The target is a winged helix-turn-helix DNA-binding protein from Bradyrhizobium, or possibly one domain of it. The site is a mostly helical surface, bordered by loops and a strand, where nonpolar side chains lie among arginines, serines and glutamates.

Target sequence: MAKKPYPKGLGYKENDTSKDAAEEFESRAVVLRARAYSYISRNPGRTADQIAEALGETIVSMRPRVSELRKEGLIVNDGRGVNASGMSAHRWRVATEAERAMRGAA

The starting design, a 76-residue minibinder: SEEEREKSKEAIRGIFLMAFAAAEVLKEQILKDVKKAAKGLKEEEAKEIIEKIKKNWDKNKEIYKKEFEEVMRENQ

This is the structural model for those sequences.
Amino acid sequence: MAKKPYPKGLGYKENDTSKDAAEEFESRAVVLRARAYSYISRNPGRTADQIAEALGETIVSMRPRVSELRKEGLIVNDGRGVNASGMSAHRWRVATEAERAMRGAA
Amino acid sequence: SEEEREKSKEAIRGIFLMAFAAAEVLKEQILKDVKKAAKGLKEEEAKEIIEKIKKNWDKNKEIYKKEFEEVMRENQ
């Protein structure tokens, strides 16, 4: 088994491509989620699709990031808006300290 | 590139903002535990300790926010 002589020469024979790809995907997701949170804090009241458009990202990549932020209690519903498709969608804003504290106390 | 630079700055700001949100939850947990531990103290002594912890926490948080904002401004 070729171990990866990790430190030097870089003479890798074979990497675990699945693991490397998963790590890259997670890194991009972390970055995009953080970008989304920053954007929402400055621009409350946008739908996930509007956030994707503003950041130059696809809705396929953005919708899960917005969902993750909501599941963590970092953003909350700020009413409803309409996507470019004409479909209704939630608008998002950053949760207040009180809202985060109530969620943690529950 | 300039685009990648802006995306990175945006992400860094988001990370700090999310960290501040998490810190407030931790603050409330700490204060709750301190209140339980203070049952052996006189009421006024317990209140004084809790108030000082709150005050120092909020002061340090504001200092850290200002320092972060300065770092981000300097790298404009």

All structures and binding outcomes here are computed, and none is measured.

## Mutant 1

In binder helix 1, Gly14 grazes target Ala34, Tyr37 and Ser38, while Met18 rests against target Ala34, Tyr37 and Leu74. Binder Lys61, in helix 4, forms a salt bridge with target Glu97. What do G14V, M18Q and K61L do?

Prediction: Predicted affinity falls, and no reliable pose emerges. Crowding at position 14, polarity at 18 or the missing charge at 61 could each contribute.

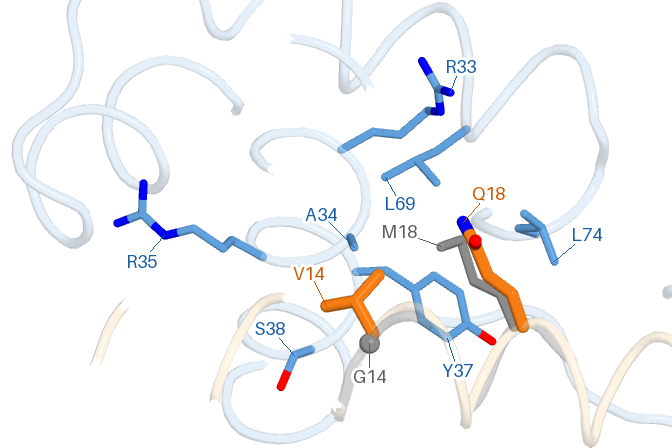
M18Q and G14V are overlaid on the earlier pose near target Ala34, Tyr37 and Leu74, with old side chains gray, new ones orange and target residues blue. Only one of the repeated predictions is pictured each time, with dashes for its possible hydrogen bonds; the description keeps to bonds found in a majority of the models.

## Mutant 2

Binder Ala21, in helix 1, touches target Arg100, while Gly14 and Lys61 sit as before. How do G14M, A21R and K61R fare?

Prediction: This is expected to be a weaker binder, and its placement is uncertain. Two small residues become long ones, and the arginine at 21 may repel target Arg100.

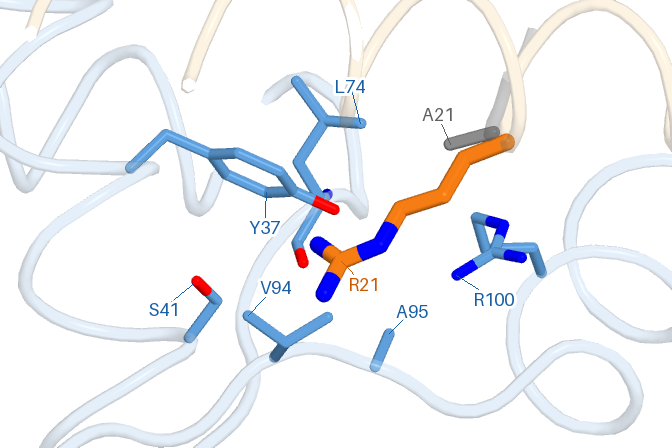
A21R is overlaid on the earlier pose beside target Tyr37 and Arg100.

## Mutant 3

Early in binder helix 1, Lys7 lies against target Arg35 and pairs with target Glu57. Binder Glu10 bridges to target Arg35 and Arg42, and binder Ala11 touches target Val31. What follows from K7Y, E10D and A11L?

Prediction: The predicted effect is negative, with no dependable pose. Tyrosine cannot keep lysine's salt bridge, and the shorter aspartate may reach the arginines less well.

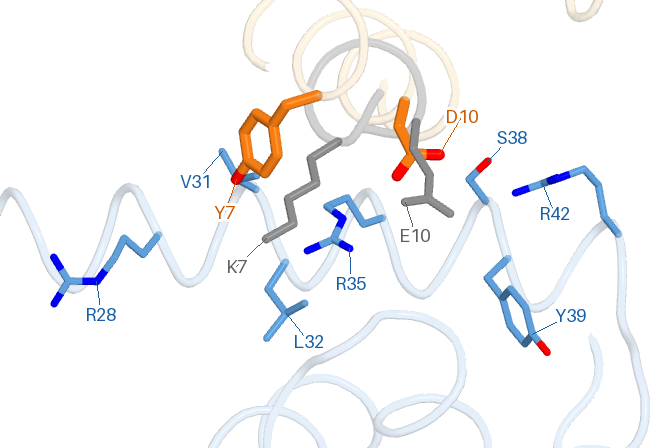
E10D and K7Y are overlaid on the earlier pose near target Val31, Arg35 and Arg42.

## Mutant 4

Like charges meet where binder Arg13, in helix 1, approaches target Arg42, and where the binder's loop residue Glu24 touches target Glu97. What if R13Q and E24K join E10Q, which neutralizes the bridging glutamate?

Prediction: There is a predicted loss, and the pose is unresolved. Giving up the salt bridges of binder Glu10 may outweigh any relief from repulsion.

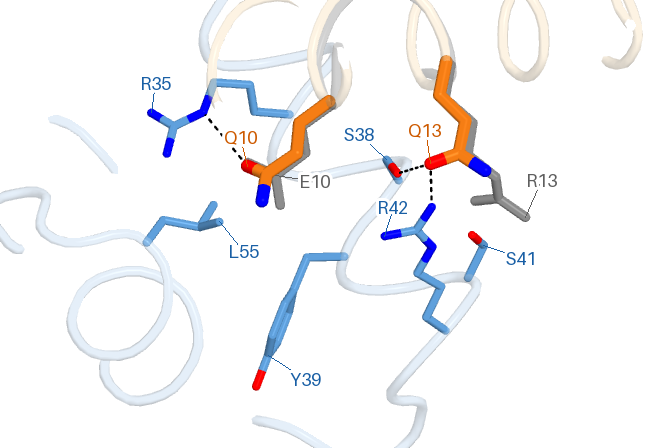
E10Q and R13Q appear with target Arg35, Ser38 and Arg42.

## Mutant 5

Binder Ala11 meets target Val31, Met18 covers the patch around target Tyr37, and Ala21 meets target Arg100. What comes of A11V, M18G and A21G?

Prediction: Predicted affinity falls, without a trustworthy pose, so the starting design remains the best so far. The glycines remove packing surface and may also loosen helix 1.

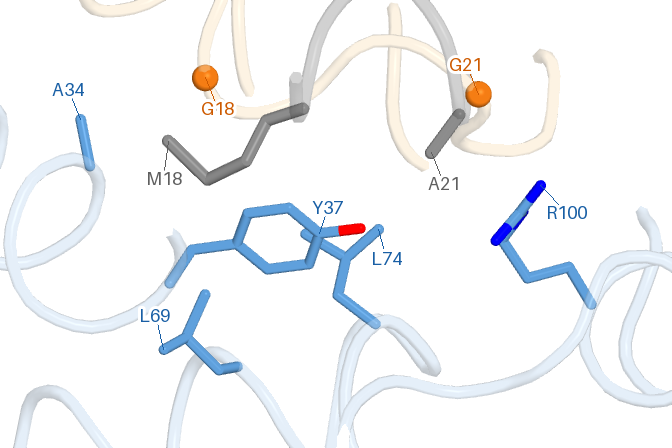
M18G and A21G are shown with target Tyr37, Leu74 and Arg100.

## Mutant 6

Binder Ala22 in helix 1, Lys36 in helix 2 and Met72 in helix 4 make no lasting target contact. What do A22L, K36F and M72Q do?

Prediction: Predicted affinity rises, and all three mutations carry forward. Binder Leu22 reaches target Leu74, plausibly extending the nonpolar contact beside binder Met18, while the other two new residues stay unengaged. Binder Glu10 trades its salt bridge with target Arg35 for a hydrogen bond to target Ser38, and binder Ala11 shifts from target Val31 to Arg35.

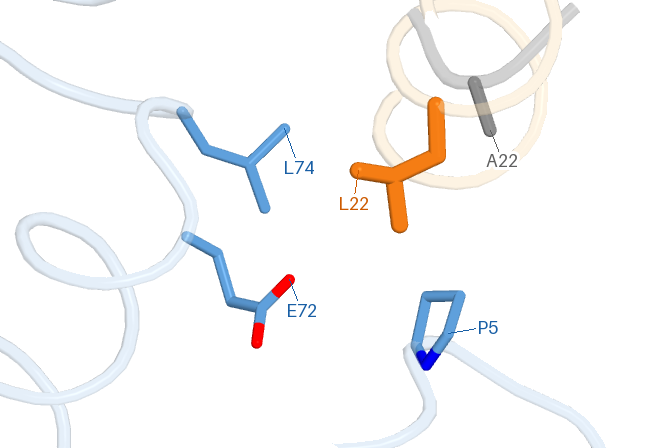
A22L is shown with target Pro5, Glu72 and Leu74.

## Mutant 7

Binder Glu10 now engages target Ser38 and Arg42, Met18 keeps its patch, and Lys61 only brushes target Glu97. Where do E10K, M18L and K61N lead?

Prediction: The predicted loss is large, with no reliable pose. Lysine at 10 would face the positive target Arg42, and branched leucine may fit less well than flexible methionine.

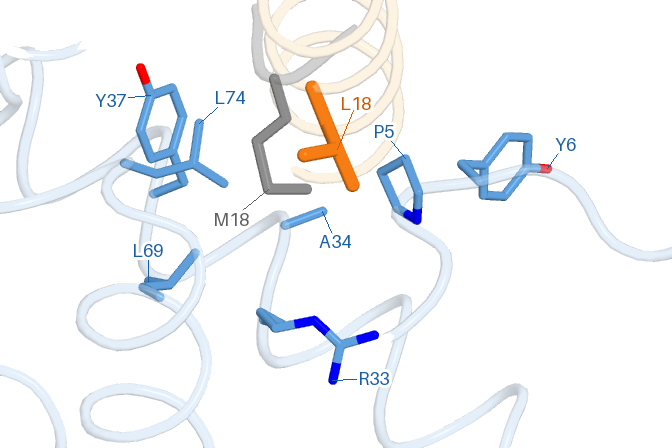
M18L is overlaid on the earlier pose near target Ala34, Tyr37 and Leu74.

## Mutant 8

The binder's Ala23 in a loop, Asp33 in helix 2 and Lys59 in helix 4 have no steady target partner. What happens with A23G, D33N and K59E?

Prediction: Predicted affinity rises sharply, making this the best design so far. Of the three, only Asn33 makes steady contact, with target Val30. Binder Met18 adds target Arg33 and Leu69, and binder Phe36 reaches target Ser27. Binder Glu24 escapes the like charge of target Glu97, although Glu10 loses its hydrogen bond and Ile15 loosens from target Ala34. A more flexible loop and a neutral residue at 33 may let the binder settle differently, but no mutation can be credited alone.

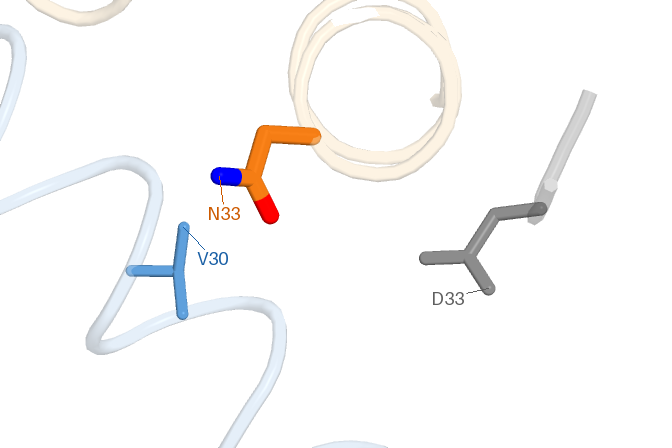
D33N appears beside target Val30, with the earlier binder laid onto the mutant's pose.

## Mutant 9

Binder Ala21 now adds a backbone hydrogen bond to its contact with target Arg100. In binder helix 2, Asn33 touches target Val30 and Lys39 pairs with target Glu24. How do A21R, N33F and K39T fare?

Prediction: A much weaker binder is expected, and its position is unclear. Threonine forfeits a salt bridge, and the two larger side chains may crowd their neighbors.

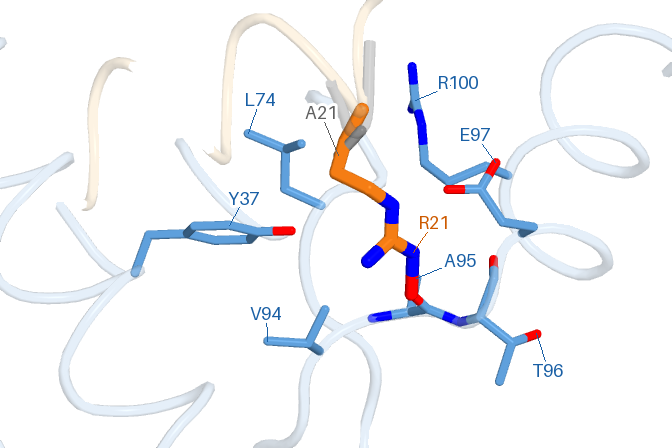
A21R is shown among target Tyr37, Glu97 and Arg100.

## Mutant 10

Binder Ala21 sits against target Arg100, Ala37 in binder helix 2 grazes target Val31, and Glu67 in binder helix 4 pairs with target Arg42. What about A21R, A37V and E67D?

Prediction: Predicted affinity falls steeply, leaving no dependable pose. A21R again accompanies a loss, suggesting a poor match for target Arg100, though shortening Glu67 could also strain its salt bridge.

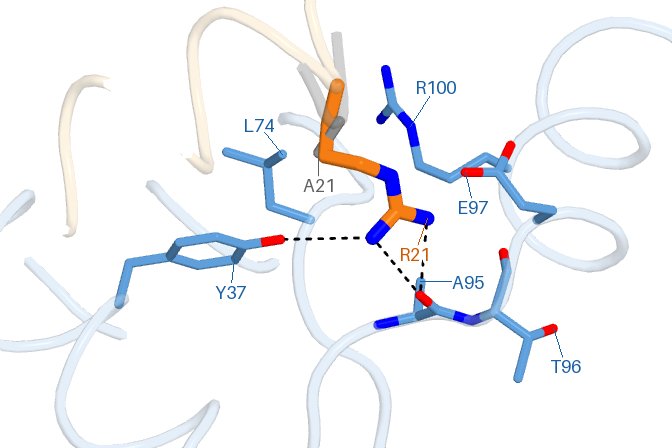
A21R appears with target Tyr37, Leu74 and Arg100.

## Mutant 11

Binder Glu10 touches target Ser38, and Ala11 skims target Val31, Ala34 and Arg35. Binder Arg13 hydrogen-bonds to target Ser38 and Ser41 while lying against target Arg42. What do E10D, A11V and R13Y bring?

Prediction: The predicted effect is strongly negative. Asp10 gains a salt bridge to target Arg42 and Val11 presses on target Val31 and Arg35, but Tyr13 makes only glancing contact. Binder Met18, Phe36 and Lys39 lose target Leu69, Val30 and Glu24, respectively. The new contacts apparently cannot repay these losses and the missing hydrogen bonds of Arg13.

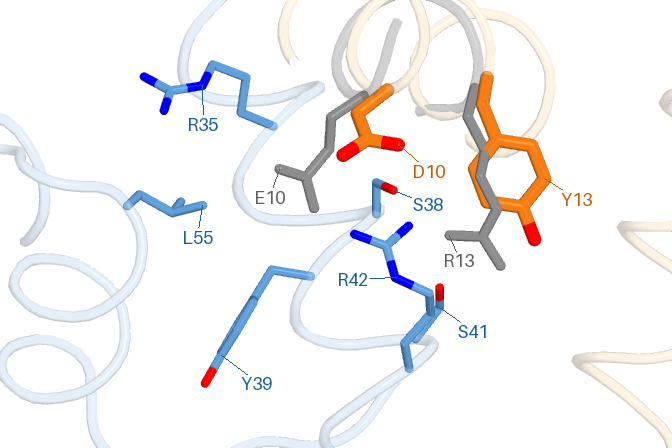
R13Y and E10D are shown with target Ser38, Ser41 and Arg42.

## Mutant 12

In binder helix 4, Val71 rests on target Ser41, and Gln72 hydrogen-bonds to target Arg100 and the backbone of target Glu97. With binder Glu10 on target Ser38, what follows from E10V, V71T and Q72R?

Prediction: A large predicted loss results. Val10 meets target Arg35, but Thr71 and Arg72 merely brush the target. Binder Phe36 moves from target Val30 to Arg28 and Val31, while Met18 and Lys39 lose the same partners as in the previous mutant. Losing the glutamine's hydrogen bonds may let the binder slip.

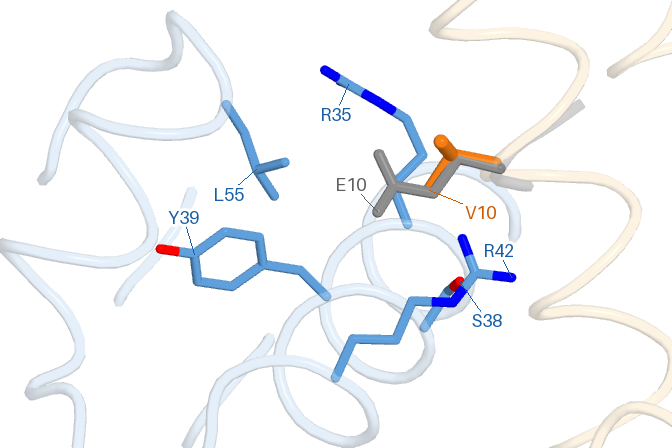
E10V appears beside target Arg35, Ser38 and Arg42.

## Mutant 13

Binder Arg13 bonds to target Ser38 and Ser41, and Ala21 to target Arg100. Phe68, in binder helix 4, lightly touches target Tyr37 and Arg100. What is the effect of R13K, A21Y and F68W?

Prediction: This is expected to be a far weaker binder, with no settled pose. Lysine keeps arginine's charge but offers fewer hydrogen bonds, and the larger rings may lack room.

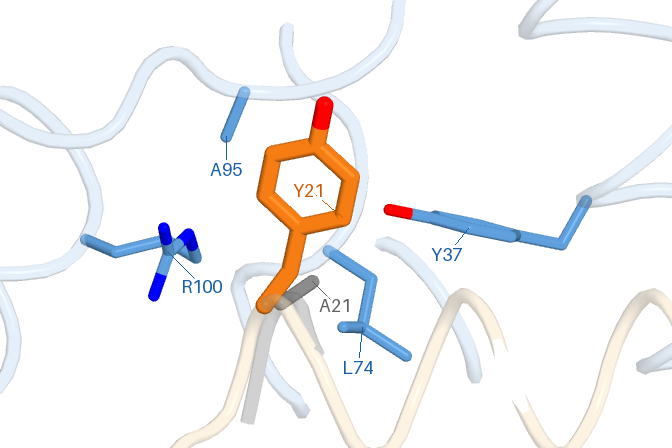
A21Y is shown with target Tyr37, Leu74 and Arg100.

## Mutant 14

In binder helix 1, Ala11 and Ile15 both graze target Ala34, while Met18 nestles among target Arg33, Ala34, Tyr37, Leu69 and Leu74. How do A11Y, I15K and M18N fare?

Prediction: Predicted affinity falls greatly, and placement is uncertain. Short, polar asparagine probably cannot fill methionine's largely nonpolar seat, and the added bulk and charge may compound the problem.

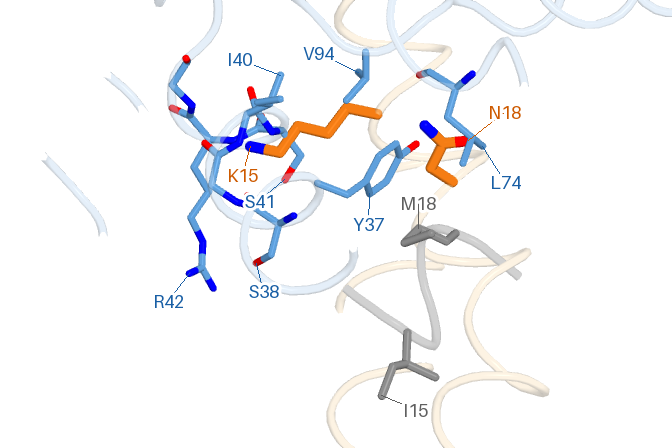
M18N and I15K are overlaid on the earlier pose near target Tyr37, Ser41 and Leu74.

## Mutant 15

Binder Glu10 touches target Ser38, Gly23 has no steady partner, and Gln72 bonds to target Glu97 and Arg100. What if E10Q joins two reversions, G23A and Q72M?

Prediction: The predicted loss is large. Gln10 hydrogen-bonds to target Arg35 and Ser38, but Met72 makes no lasting contact. Binder Met18 loses target Arg33 and Leu69, and binder Asn33 leaves target Val30. Binder Glu24 and Lys61 return to target Glu97, suggesting that the reversions partly restore the earlier seating.

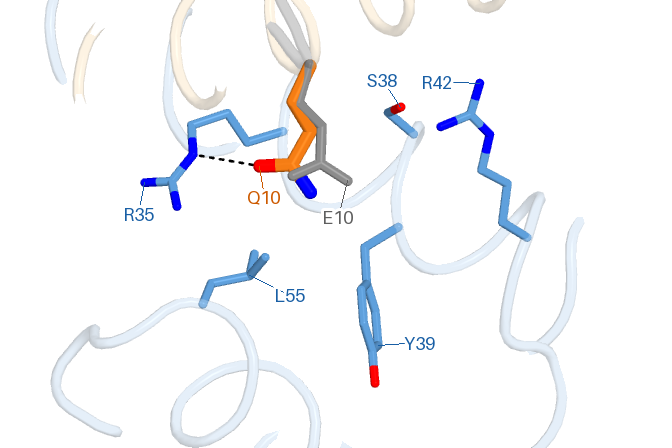
E10Q appears with target Arg35, Ser38 and Arg42.

## Mutant 16

Binder Asn75, in helix 4, rests on target Val94, while Glu10 touches target Ser38 and Met18 fills the patch around target Tyr37. What do E10N, M18F and N75A do?

Prediction: The predicted effect is strongly negative, without a reliable pose. A rigid ring may not fit where methionine bends, and alanine may fall short of target Val94.

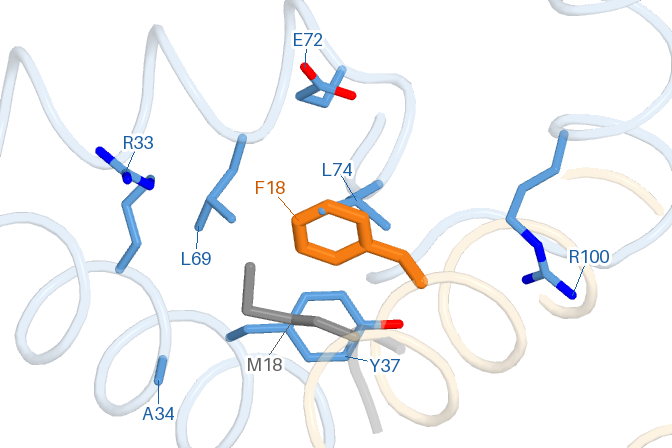
M18F is overlaid on the earlier pose among target Arg33, Tyr37, Leu69 and Leu74.

## What the predictions favor

The best design overall is mutant 8, which carries A22L, A23G, D33N, K36F, K59E and M72Q. Its modelled interface is confident, and it is expected to be a far stronger binder than the start.

Final sequence: SEEEREKSKEAIRGIFLMAFALGEVLKEQILKNVKFAAKGLKEEEAKEIIEKIKKNWDENKEIYKKEFEEVQRENQ

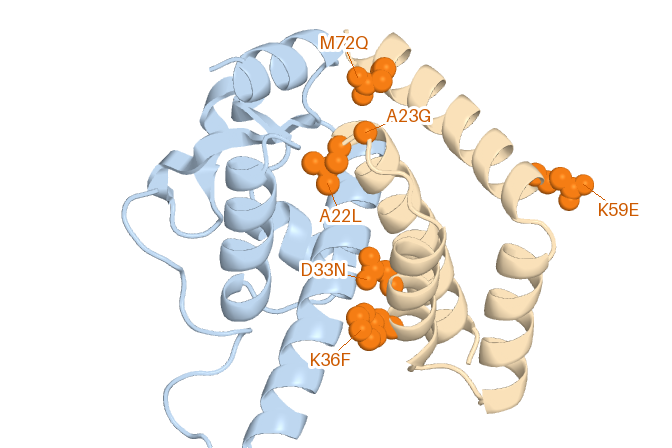
The final complex shows the target in pale blue, the binder in pale orange and the side chains that differ from the start as orange spheres.

Because mutations always come in threes, preferences at single positions are inferences. The predictions favor a nonpolar center on binder helix 1: Leu17 on target Tyr37, Leu22 on target Leu74, and a flexible Met18 reaching both of those and target Leu69. On either side, they favor a small Ala21 against target Arg100 and an Arg13 that hydrogen-bonds to target Ser38 and Ser41, despite the positive charge nearby.

Other binder helices widen the interface, perhaps helped by Gly23 in the loop. Helix 2 places neutral Asn33 and aromatic Phe36 on target Val30, and pairs Lys39 with target Glu24. Helix 4 offers Glu67 to target Arg42, Val71 to target Ser41, Asn75 to target Val94, and a hydrogen-bonding Gln72 to target Glu97 and Arg100.

The predictions disfavor replacing binder Met18, Arg13, Glu10 or Gln72, and enlarging the small residues at 11, 14 and 21. They also disfavor gaining a local contact at the expense of this broad fit across the site.